# Substitutions in an antibody Fv against a FaeA-like family protein

The target is a FaeA-like family protein from Enterobacterales: MENRKNSTQPSQTDQVFNVISKLCTVQEMQMAPPPESWPSTRDVAEQCDFTIYKARYLLLKLTDSGLVMVTPSPVKNSLRWYK

The starting Fv, numbered sequentially along each chain: VH: EVQLQQFGAELVKPGASVKISCKASGYTFTFEFSDWVKQSHGKSLEWIGDIELLDGDTVYNQKFKGKATLTVDKSSSTAYMELRSLTSEDTAIYYCARWFGPDSIHWGQGTSVTVSS VL: DIVMTQSPSSLSVSAGEKVTMSCKSSQSLSKSDKSKSNFAWYQQKPGQPPKLLISGVSDRASGVPDRFTGSGSGTDFTLTISSVQAEDLAVYYCQNEKVSSSTFGAGTKLELK

Folding the sequences together gives this model.
Amino acid sequence: MENRKNSTQPSQTDQVFNVISKLCTVQEMQMAPPPESWPSTRDVAEQCDFTIYKARYLLLKLTDSGLVMVTPSPVKNSLRWYK
Amino acid sequence: EVQLQQFGAELVKPGASVKISCKASGYTFTFEFSDWVKQSHGKSLEWIGDIELLDGDTVYNQKFKGKATLTVDKSSSTAYMELRSLTSEDTAIYYCARWFGPDSIHWGQGTSVTVSS
Amino acid sequence: DIVMTQSPSSLSVSAGEKVTMSCKSSQSLSKSDKSKSNFAWYQQKPGQPPKLLISGVSDRASGVPDRFTGSGSGTDFTLTISSVQAEDLAVYYCQNEKVSSSTFGAGTKLELK
């Protein structure tokens, strides 16, 4: 399999995962931040400078692989993504 | 195959409102956005806004805030746009465009809205 | 808002000729990671809805012939058709795809002699 064989930059999937990790950072001795602070799809798109469509697609891929989760219903008017 | 259904024409009076729909069929959706675009006769395309079908989250072009309202019915995979306080400036073809993946955009055939006294 | 300025407004060429059309944005569309800009070209044939031609500056959409080439960066973007065919009669629109403020250019109309 030749995925990313010639790339020297992080994959777009890696960029999205890093944004989720950053925005859902667990500080020392602290549990996960509250759901209201977790990023929306639009937050991820803006942070990565992707189209909203690319961001949603990559978030769904990460969710399928178990690396990211999504809230079961909207929080502050949108679904929220977390690790 | 995915199909987008927009109904072809609405004739309305100034001051009224119109609600137009964009229904998708053809497969089970786990990812979609509906974009709305205005095209007045002989003029360019104007992006109105978009809505995420899964959660109803919307963003509007500033020009269309107060004019357009985007909603969804997730169970029927139908997106709606309501245009209020219609004037002759609102006479146009209104397209929906639906994203089913990062490289998969489909356009409806457009709804022609004509505002006349 | 980012203004997208297309030139020329129209072109009249013979089949088989090469055409180039320009789109300029009022602000740079470059990304800090140097990845391709959120920039697209659409084709609209008479009486039809728009059709995505190119995304990510240069990535042809499915089914788009190799004669269509997109290029550019920053504020300057170009669509080239290497050998124009009769079915290419259309208006071509550029688009910036920013999350909250997508805008289209006014279009370049391609006519065949």
């Amino acid at each position: 399999m030749e995925n990313r064989k010639n790339s020297t930059q992080p994959s777009q999937t890696d960029q999205v995962f890093n944004v989720i990790s950053k925005l859902c950072t667990v500080q020392e001795m602290q549990m996960a931040p509250p759901p209201e602070s977790w990023p929306s799809t639009r937050d991820v798109a803006e942070q990565c400078d992707f189209t909203i469509y690319k961001a949603r697609y990559l978030l769904l891929k990460l969710t399928d692989s178990g690396l990211v989760m999504v809230t079961p219903s909207p929080v502050k008017n949108s679904l929220r993504w977390y690790k | 195959e995915v199909q987008l259904q927009q109904f072809g024409a609405e004739l309305v009076k100034p001051g009224a409102s119109v609600k137009i729909s964009c229904k998708a069929s053809g497969y089970t959706f786990t990812f979609e956005f509906s974009d709305w675009v205005k095209q007045s006769h002989g003029k360019s395309l104007e992006w109105i806004g978009d809505i995420e079908l899964l959660d109803g989250d919307t963003v509007y072009n500033q020009k269309f805030k107060g004019k357009a309202t985007l909603t969804v019915d997730k169970s029927s995979s139908t997106a709606y746009m309501e245009l209020r306080s219609l004037t002759s400036e609102d006479t146009a073809i209104y397209y929906c465009a639906r994203w089913f993946g990062p490289d998969s955009i489909h356009w409806g055939q457009g709804t022609s809205v004509t505002v006349s006294s | 808002d980012i203004v997208m300025t297309q030139s020329p407004s129209s072109l009249s060429v013979s089949a088989g000729e090469k055409v180039t059309m320009s789109c300029k944005s009022s602000q740079s569309l470059s990304k800090s990671d140097k990845s391709k800009s959120n920039f697209a070209w659409y084709q609209q044939k008479p009486g039809q809805p728009p059709k995505l031609l190119i995304s990510g500056v240069s990535d042809r959409a499915s089914g788009v012939p190799d004669r269509f080439t997109g290029s550019g960066s920053g504020t300057d973007f170009t669509l080239t058709i290497s050998s124009v065919q009769a079915e290419d009669l259309a208006v071509y629109y550029c688009q910036n795809e920013k999350v909250s403020s997508s805008t289209f250019g006014a279009g370049t109309k391609l006519e065949l002699k």

All structures, and every verdict on whether binding rises, falls or holds, are computed rather than measured.

## Candidate 1: heavy E32Y and light K98Y

Neither heavy E32 in CDR-H1 nor light K98 in CDR-L3 touches the target consistently. Carrying both tyrosines, the complex is predicted to be less stable than with the parent sequence (the best design so far), so the pair is dropped. The variant cannot be placed reliably on the target, and the old contacts do not explain the loss.

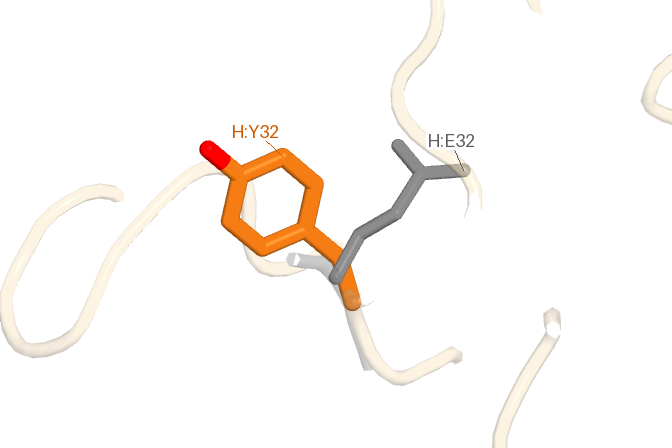
Heavy E32Y, with no target residue near enough to draw; close-ups show the old side chain in gray, the new one in orange and target residues in blue. Throughout, dashed lines are the polar contacts of just the one model drawn; a bond that most other predictions lack is treated as absent in the text.

## Candidate 2: light N38D

Light N38 in CDR-L1 hydrogen-bonds to the side chain and backbone of target D49 and rests against target T51. In the N38D variant, predicted recognition of the target is far poorer than in the parent sequence. No dependable structure emerges, but aspartate lacks the amide's hydrogen-bond donor and probably repels target D49. The asparagine stays.

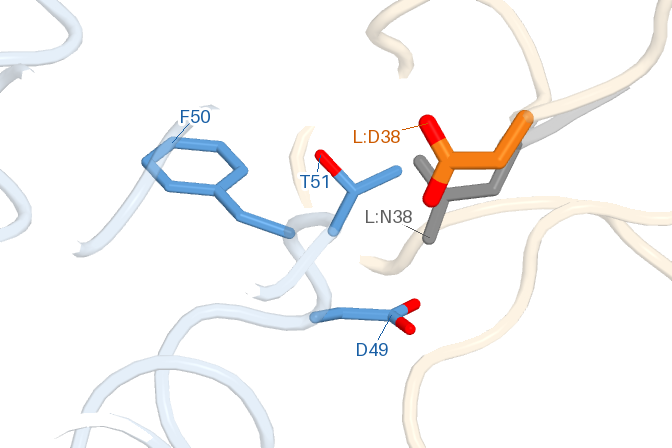
Light N38D with target D49, F50 and T51.

## Candidate 3: heavy F31V and heavy E52M

Heavy F31 in CDR-H1 lies against target R56 and L60, while heavy E52 in CDR-H2 forms a salt bridge with that same arginine. For the binder carrying both substitutions, modelled association is disfavored relative to the parent sequence, and neither is kept. The new contacts are uncertain. Losing the ring or the charge could matter, but this pair cannot separate the two.

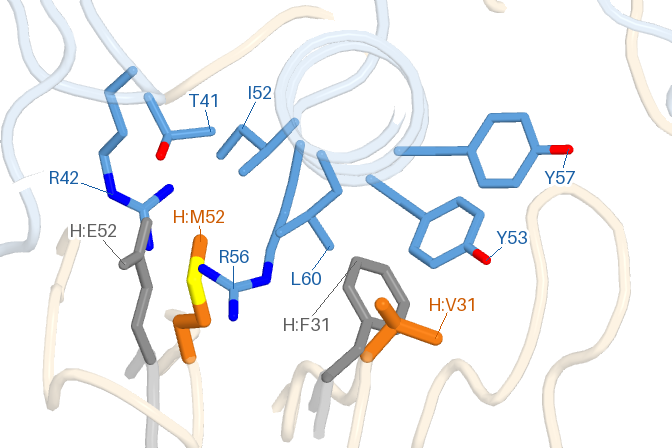
Heavy F31V and E52M with nearby target residues, including R56 and L60.

## Candidate 4: heavy P102T

Heavy P102 in CDR-H3 sits against target Y57. When P102T is evaluated for its effect on binding, the computed call is unfavorable, so proline stays. There is no trustworthy model of the threonine's contacts. Proline restricts the backbone and pairs well with aromatic rings, and a more flexible, polar residue may give up both advantages.

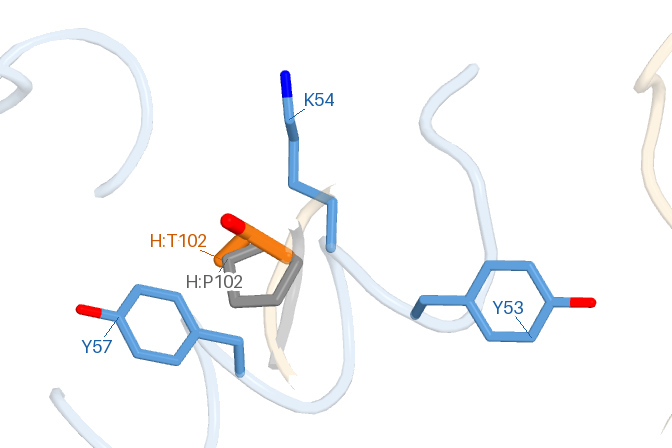
Heavy P102T with target Y53, K54 and Y57.

## Candidate 5: light K34D

Light K34 in CDR-L1 has no persistent partner on the target. Placed in the parent sequence, K34D leaves predicted binding about where it was and is not adopted here.

The aspartate finds no partner either, but its neighbors adjust. Light K31 trades its hydrogen bond to the target D49 backbone for one to the target E46 backbone, and bonds to D49 through its own backbone. Light N38 loses its packing against target T51, as does light V99 against target E46. These shifts may roughly cancel.

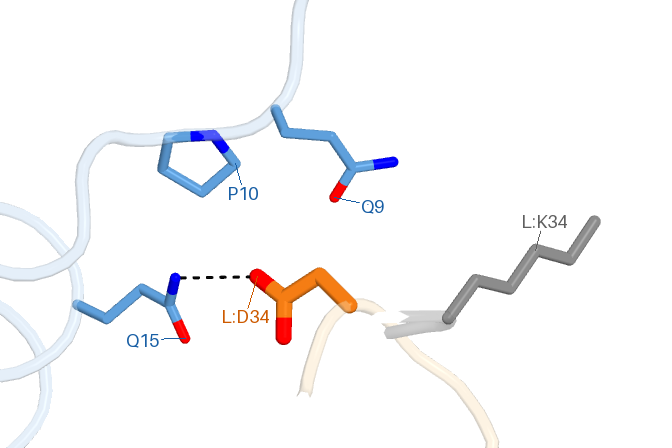
Light K34D with target Q9, P10 and Q15.

## Candidate 6: heavy D50E and heavy I51F

In CDR-H2, heavy D50 forms a salt bridge with target R42, which heavy I51 only grazes. The double variant's predicted binding underperforms the parent sequence, and it is set aside. Its position on the target is unresolved. Since the charge is preserved, the longer acid or the bulkier neighbor may disturb the loop's fit.

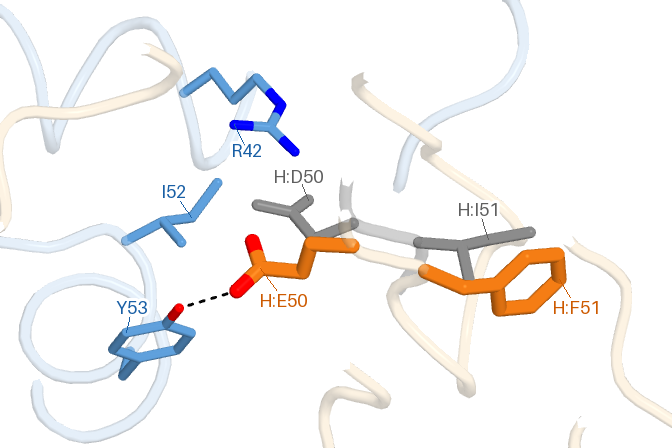
Heavy D50E and I51F with target R42, I52 and Y53.

## Candidate 7: heavy F33W and light V99E

Heavy F33 in CDR-H1 nestles among target I52, Y53 and R56, and light V99 in CDR-L3 touches target A45 and E46. Carrying both substitutions, the modelled complex appears far less stable than with the parent sequence, so both are discarded. No clear binding mode emerges. Tryptophan might crowd a snug site, glutamate might repel target E46, or both.

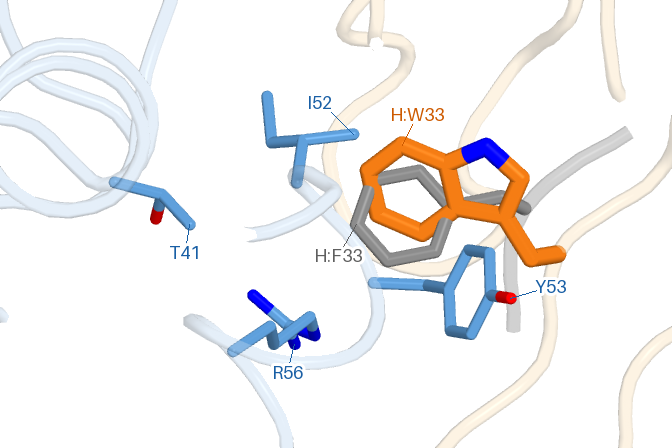
Heavy F33W with target T41, I52, Y53 and R56.

## Candidate 8: heavy F31V

This time the heavy F31 ring, which covers target R56 and L60, is replaced alone. In the F31V variant, computed recognition is far poorer than in the parent sequence, and phenylalanine stays.

The new contacts cannot be assigned, but valine is probably too short to cover this part of the target helix. Candidate 3 loses less despite also carrying heavy E52M, so its decline should not be blamed on the methionine.

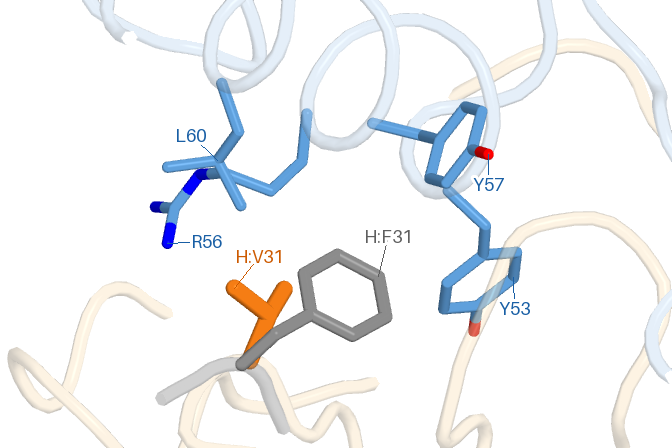
Heavy F31V with target Y53, R56, Y57 and L60.

## Candidate 9: heavy D35L and light E97Q

Heavy D35 in CDR-H1 hydrogen-bonds to target Y53, and light E97 in CDR-L3 leans on target T51. For the binder carrying both substitutions, predicted association is on par with the parent sequence, which is retained.

Heavy L35 makes no lasting contact, while light Q97 still touches target T51. Light K31 rearranges as in candidate 5, and light S35 gains a hydrogen bond to target D49. Heavy D57 loses its backbone bond to target R42, and light N38 leaves target T51. Neither replaced acid seems essential, although the new bonds may mask a cost.

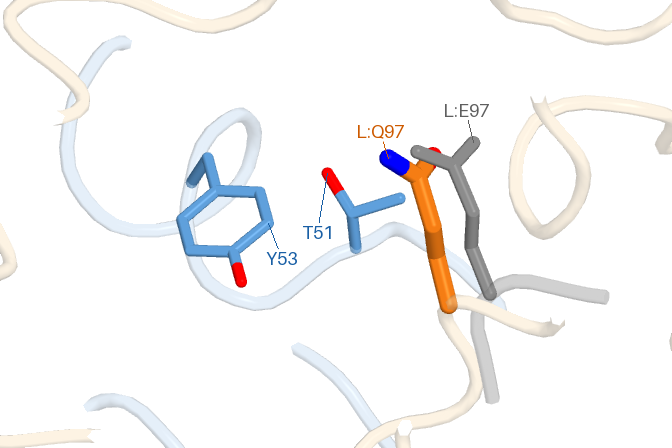
Light E97Q with target T51 and Y53.

## Candidate 10: heavy E52D

This substitution removes one methylene from the acid that pairs with target R56. Evaluated for its effect on binding, E52D receives a strongly favorable prediction and becomes part of the parent sequence.

Heavy D52 keeps the salt bridge. Heavy L54 now also presses against target R56, and light K98 gains a salt bridge with target D49. The shorter acid plausibly lets the Fv settle into a position that suits both chains.

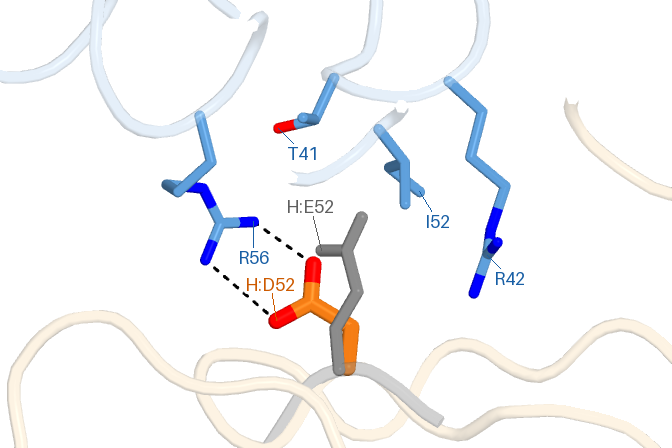
Heavy E52D with target T41, R42, I52 and R56.

## Candidate 11: heavy V59W

Heavy V59 in CDR-H2 rests against target R42. Introduced into the parent sequence, V59W leaves computed binding essentially unchanged and is not carried forward. Tryptophan contacts the same arginine, while heavy D57 loses its backbone hydrogen bond to it. There seems to be room for a large ring here, but no net reward.

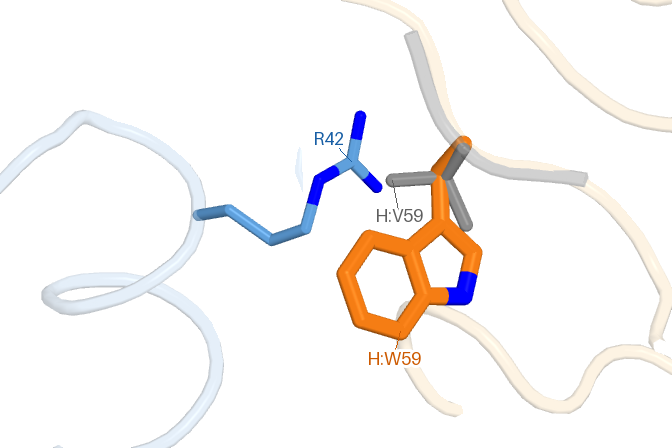
Heavy V59W with target R42.

## Candidate 12: heavy D50Y and heavy T58W

Heavy D50 pairs with target R42, which heavy T58, also in CDR-H2, merely brushes. This variant's predicted binding parallels the parent sequence, and the pair is not adopted.

Heavy Y50 gives up the salt bridge and meets target I52, while heavy W58 remains marginal. Target R42 gains contact with light V99 but loses the backbone bond from heavy D57. New packing may compensate for the lost ion pair, which also argues against size at heavy position 50 as the whole explanation for candidate 6.

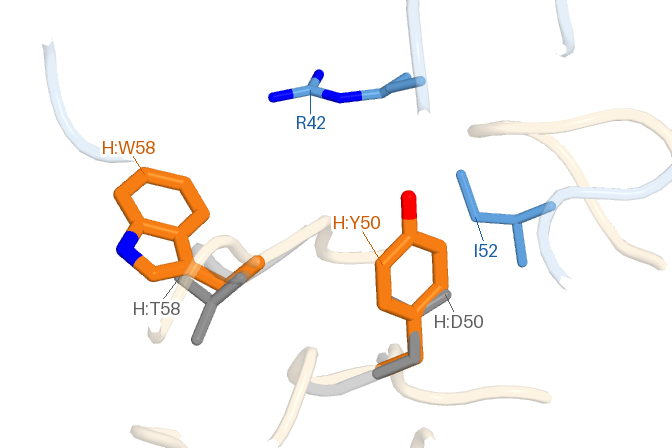
Heavy D50Y and T58W with target R42 and I52.

## Candidate 13: heavy D52N

Heavy D52, the salt-bridge partner of target R56, becomes a neutral amide of similar size. Carrying D52N, the complex is predicted to be far less stable than with the parent sequence, so aspartate stays.

No reliable arrangement is found, but the similar shapes suggest that charge matters for this short side chain. Methionine shows no evident penalty in candidate 3, so the need for an acid may depend on context.

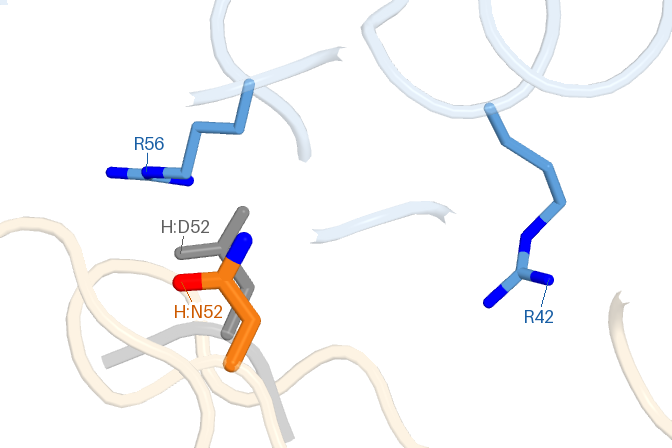
Heavy D52N with target R42 and R56.

## Candidate 14: heavy E32Y and light K34D

Two earlier substitutions return together, at positions that still lack steady target contacts. In this variant, predicted recognition is improved over the parent sequence, and both are carried forward.

Heavy Y32 lies against target R56 and L60, while heavy F31 gives up its contacts with target Y53 and R56. Heavy F33 additionally reaches target T41. Light D34 stays unengaged, and light K31 gains the hydrogen bonds seen in candidate 5.

The tyrosine's packing is a plausible source of the gain, but neither substitution is tested alone in this background. The contrast with candidate 1 could reflect the presence of heavy D52, light D34 or the retained light K98.

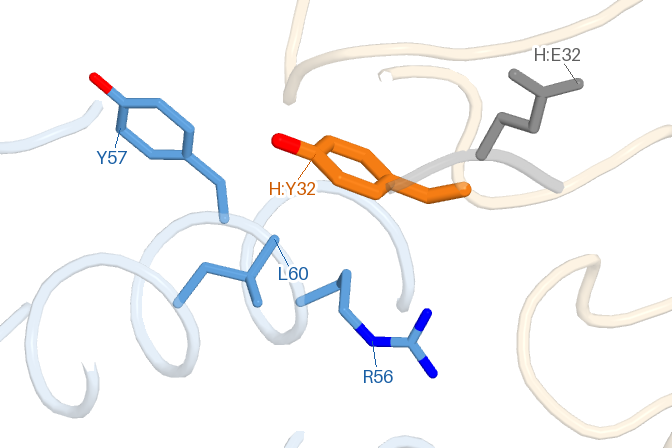
Heavy E32Y with target R56, Y57 and L60, the old binder superimposed on the new pose.

## Candidate 15: heavy F33E and heavy P102F

Heavy F33 now touches target T41, I52, Y53 and R56, and heavy P102 meets target K54 and Y57. For the binder carrying both substitutions, computed association is strongly disfavored relative to the parent sequence, and both are rejected. The bound geometry is uncertain. Glutamate may bury a charge where a ring fits, and phenylalanine may reshape CDR-H3, but their shares are unknown.

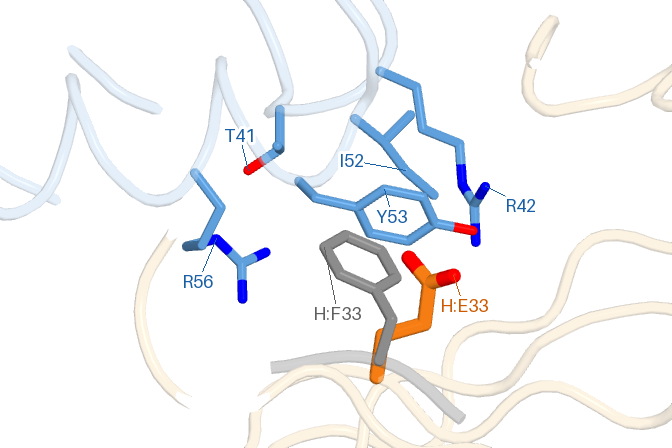
Heavy F33E with target T41, I52, Y53 and R56, the variant superimposed on the earlier design's pose.

## Candidate 16: light S30D and light S55G

Light S30 in CDR-L1 only skims target D49, and the framework residue light S55 has no regular target contact. When the pair is assessed for binding, the computed call is neutral, so the parent sequence stands.

Neither new residue engages further. Heavy F31 gains a backbone hydrogen bond to target R56 and heavy Y32 reaches target Y53 and Y57, while light K31 loses its recently gained bonds. Gains and losses appear to balance.

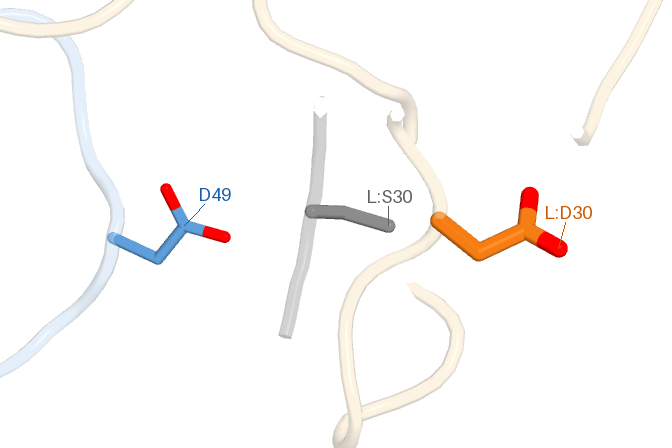
Light S30D with target D49.

## Candidate 17: heavy L54E

Heavy L54 in CDR-H2 lies along target R56. Placed in the parent sequence, L54E shifts predicted binding unfavorably and is dropped. The glutamate touches target L79 and forms no salt bridge with the arginine. With heavy D52 already supplying a countercharge, nonpolar cover is probably more useful here than another acid.

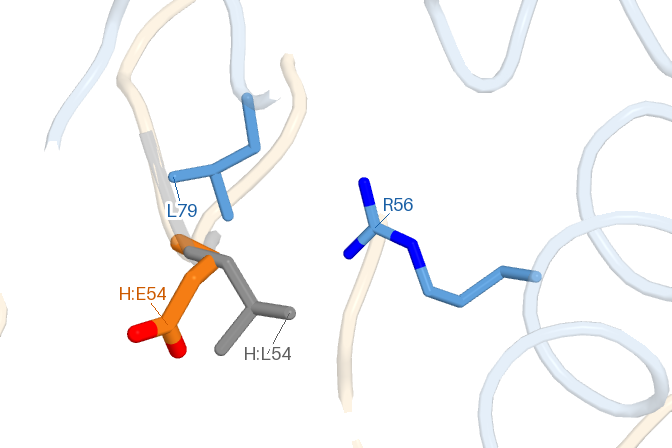
Heavy L54E with target R56 and L79.

## Candidate 18: heavy T58V

Heavy T58 makes only glancing contact with target R42. The T58V variant's modelled binding parallels the parent sequence, so threonine is retained. Valine is just as peripheral, suggesting that the hydroxyl contributes little.

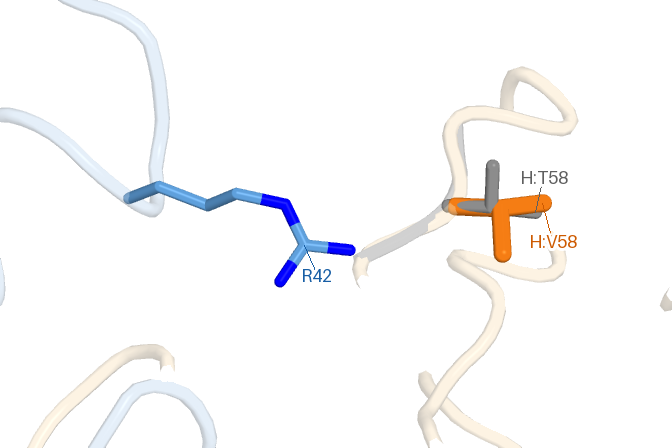
Heavy T58V with target R42.

## The resulting design and what the predictions favor

The best design overall is candidate 14, carrying heavy E32Y, heavy E52D and light K34D: VH: EVQLQQFGAELVKPGASVKISCKASGYTFTFYFSDWVKQSHGKSLEWIGDIDLLDGDTVYNQKFKGKATLTVDKSSSTAYMELRSLTSEDTAIYYCARWFGPDSIHWGQGTSVTVSS VL: DIVMTQSPSSLSVSAGEKVTMSCKSSQSLSKSDDSKSNFAWYQQKPGQPPKLLISGVSDRASGVPDRFTGSGSGTDFTLTISSVQAEDLAVYYCQNEKVSSSTFGAGTKLELK

Its predicted binding is far better than that of the starting Fv, although the interface is modelled with only moderate confidence.

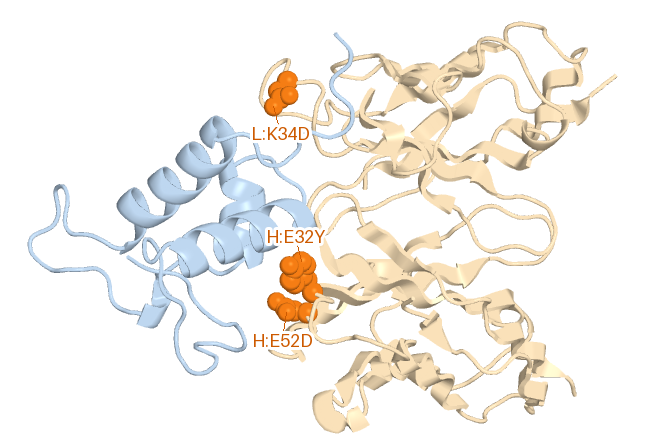
The whole final complex, with the target in pale blue, the binder in pale orange and side chains that differ from the start as orange spheres.

Around target R56, the predictions favor a short acid with nonpolar neighbors: aspartate at heavy 52, leucine at heavy 54 and aromatic CDR-H1 side chains. In the final model, heavy Y32 covers target R56 and L60, heavy F33 and W99 engage target Y53, and heavy P102 meets target Y57. Heavy W99 is never varied, so its role rests on the structure alone, as do those of heavy D55 at target L79 and heavy D57 at target R42.

Near acidic target D49, the models favor hydrogen-bond donors and positive charge, supplied by light N38, K31 and K98. Heavy positions 50, 58 and 59, around target R42, can accept large aromatics, but without predicted gain.

The predictions argue most directly against an acid at light 38 or heavy 54, asparagine at heavy 52 and threonine at heavy 102. They also disfavor shrinking heavy F31 while it covers the target helix. Heavy F33 is best left alone, although its replacements are tested only alongside other substitutions.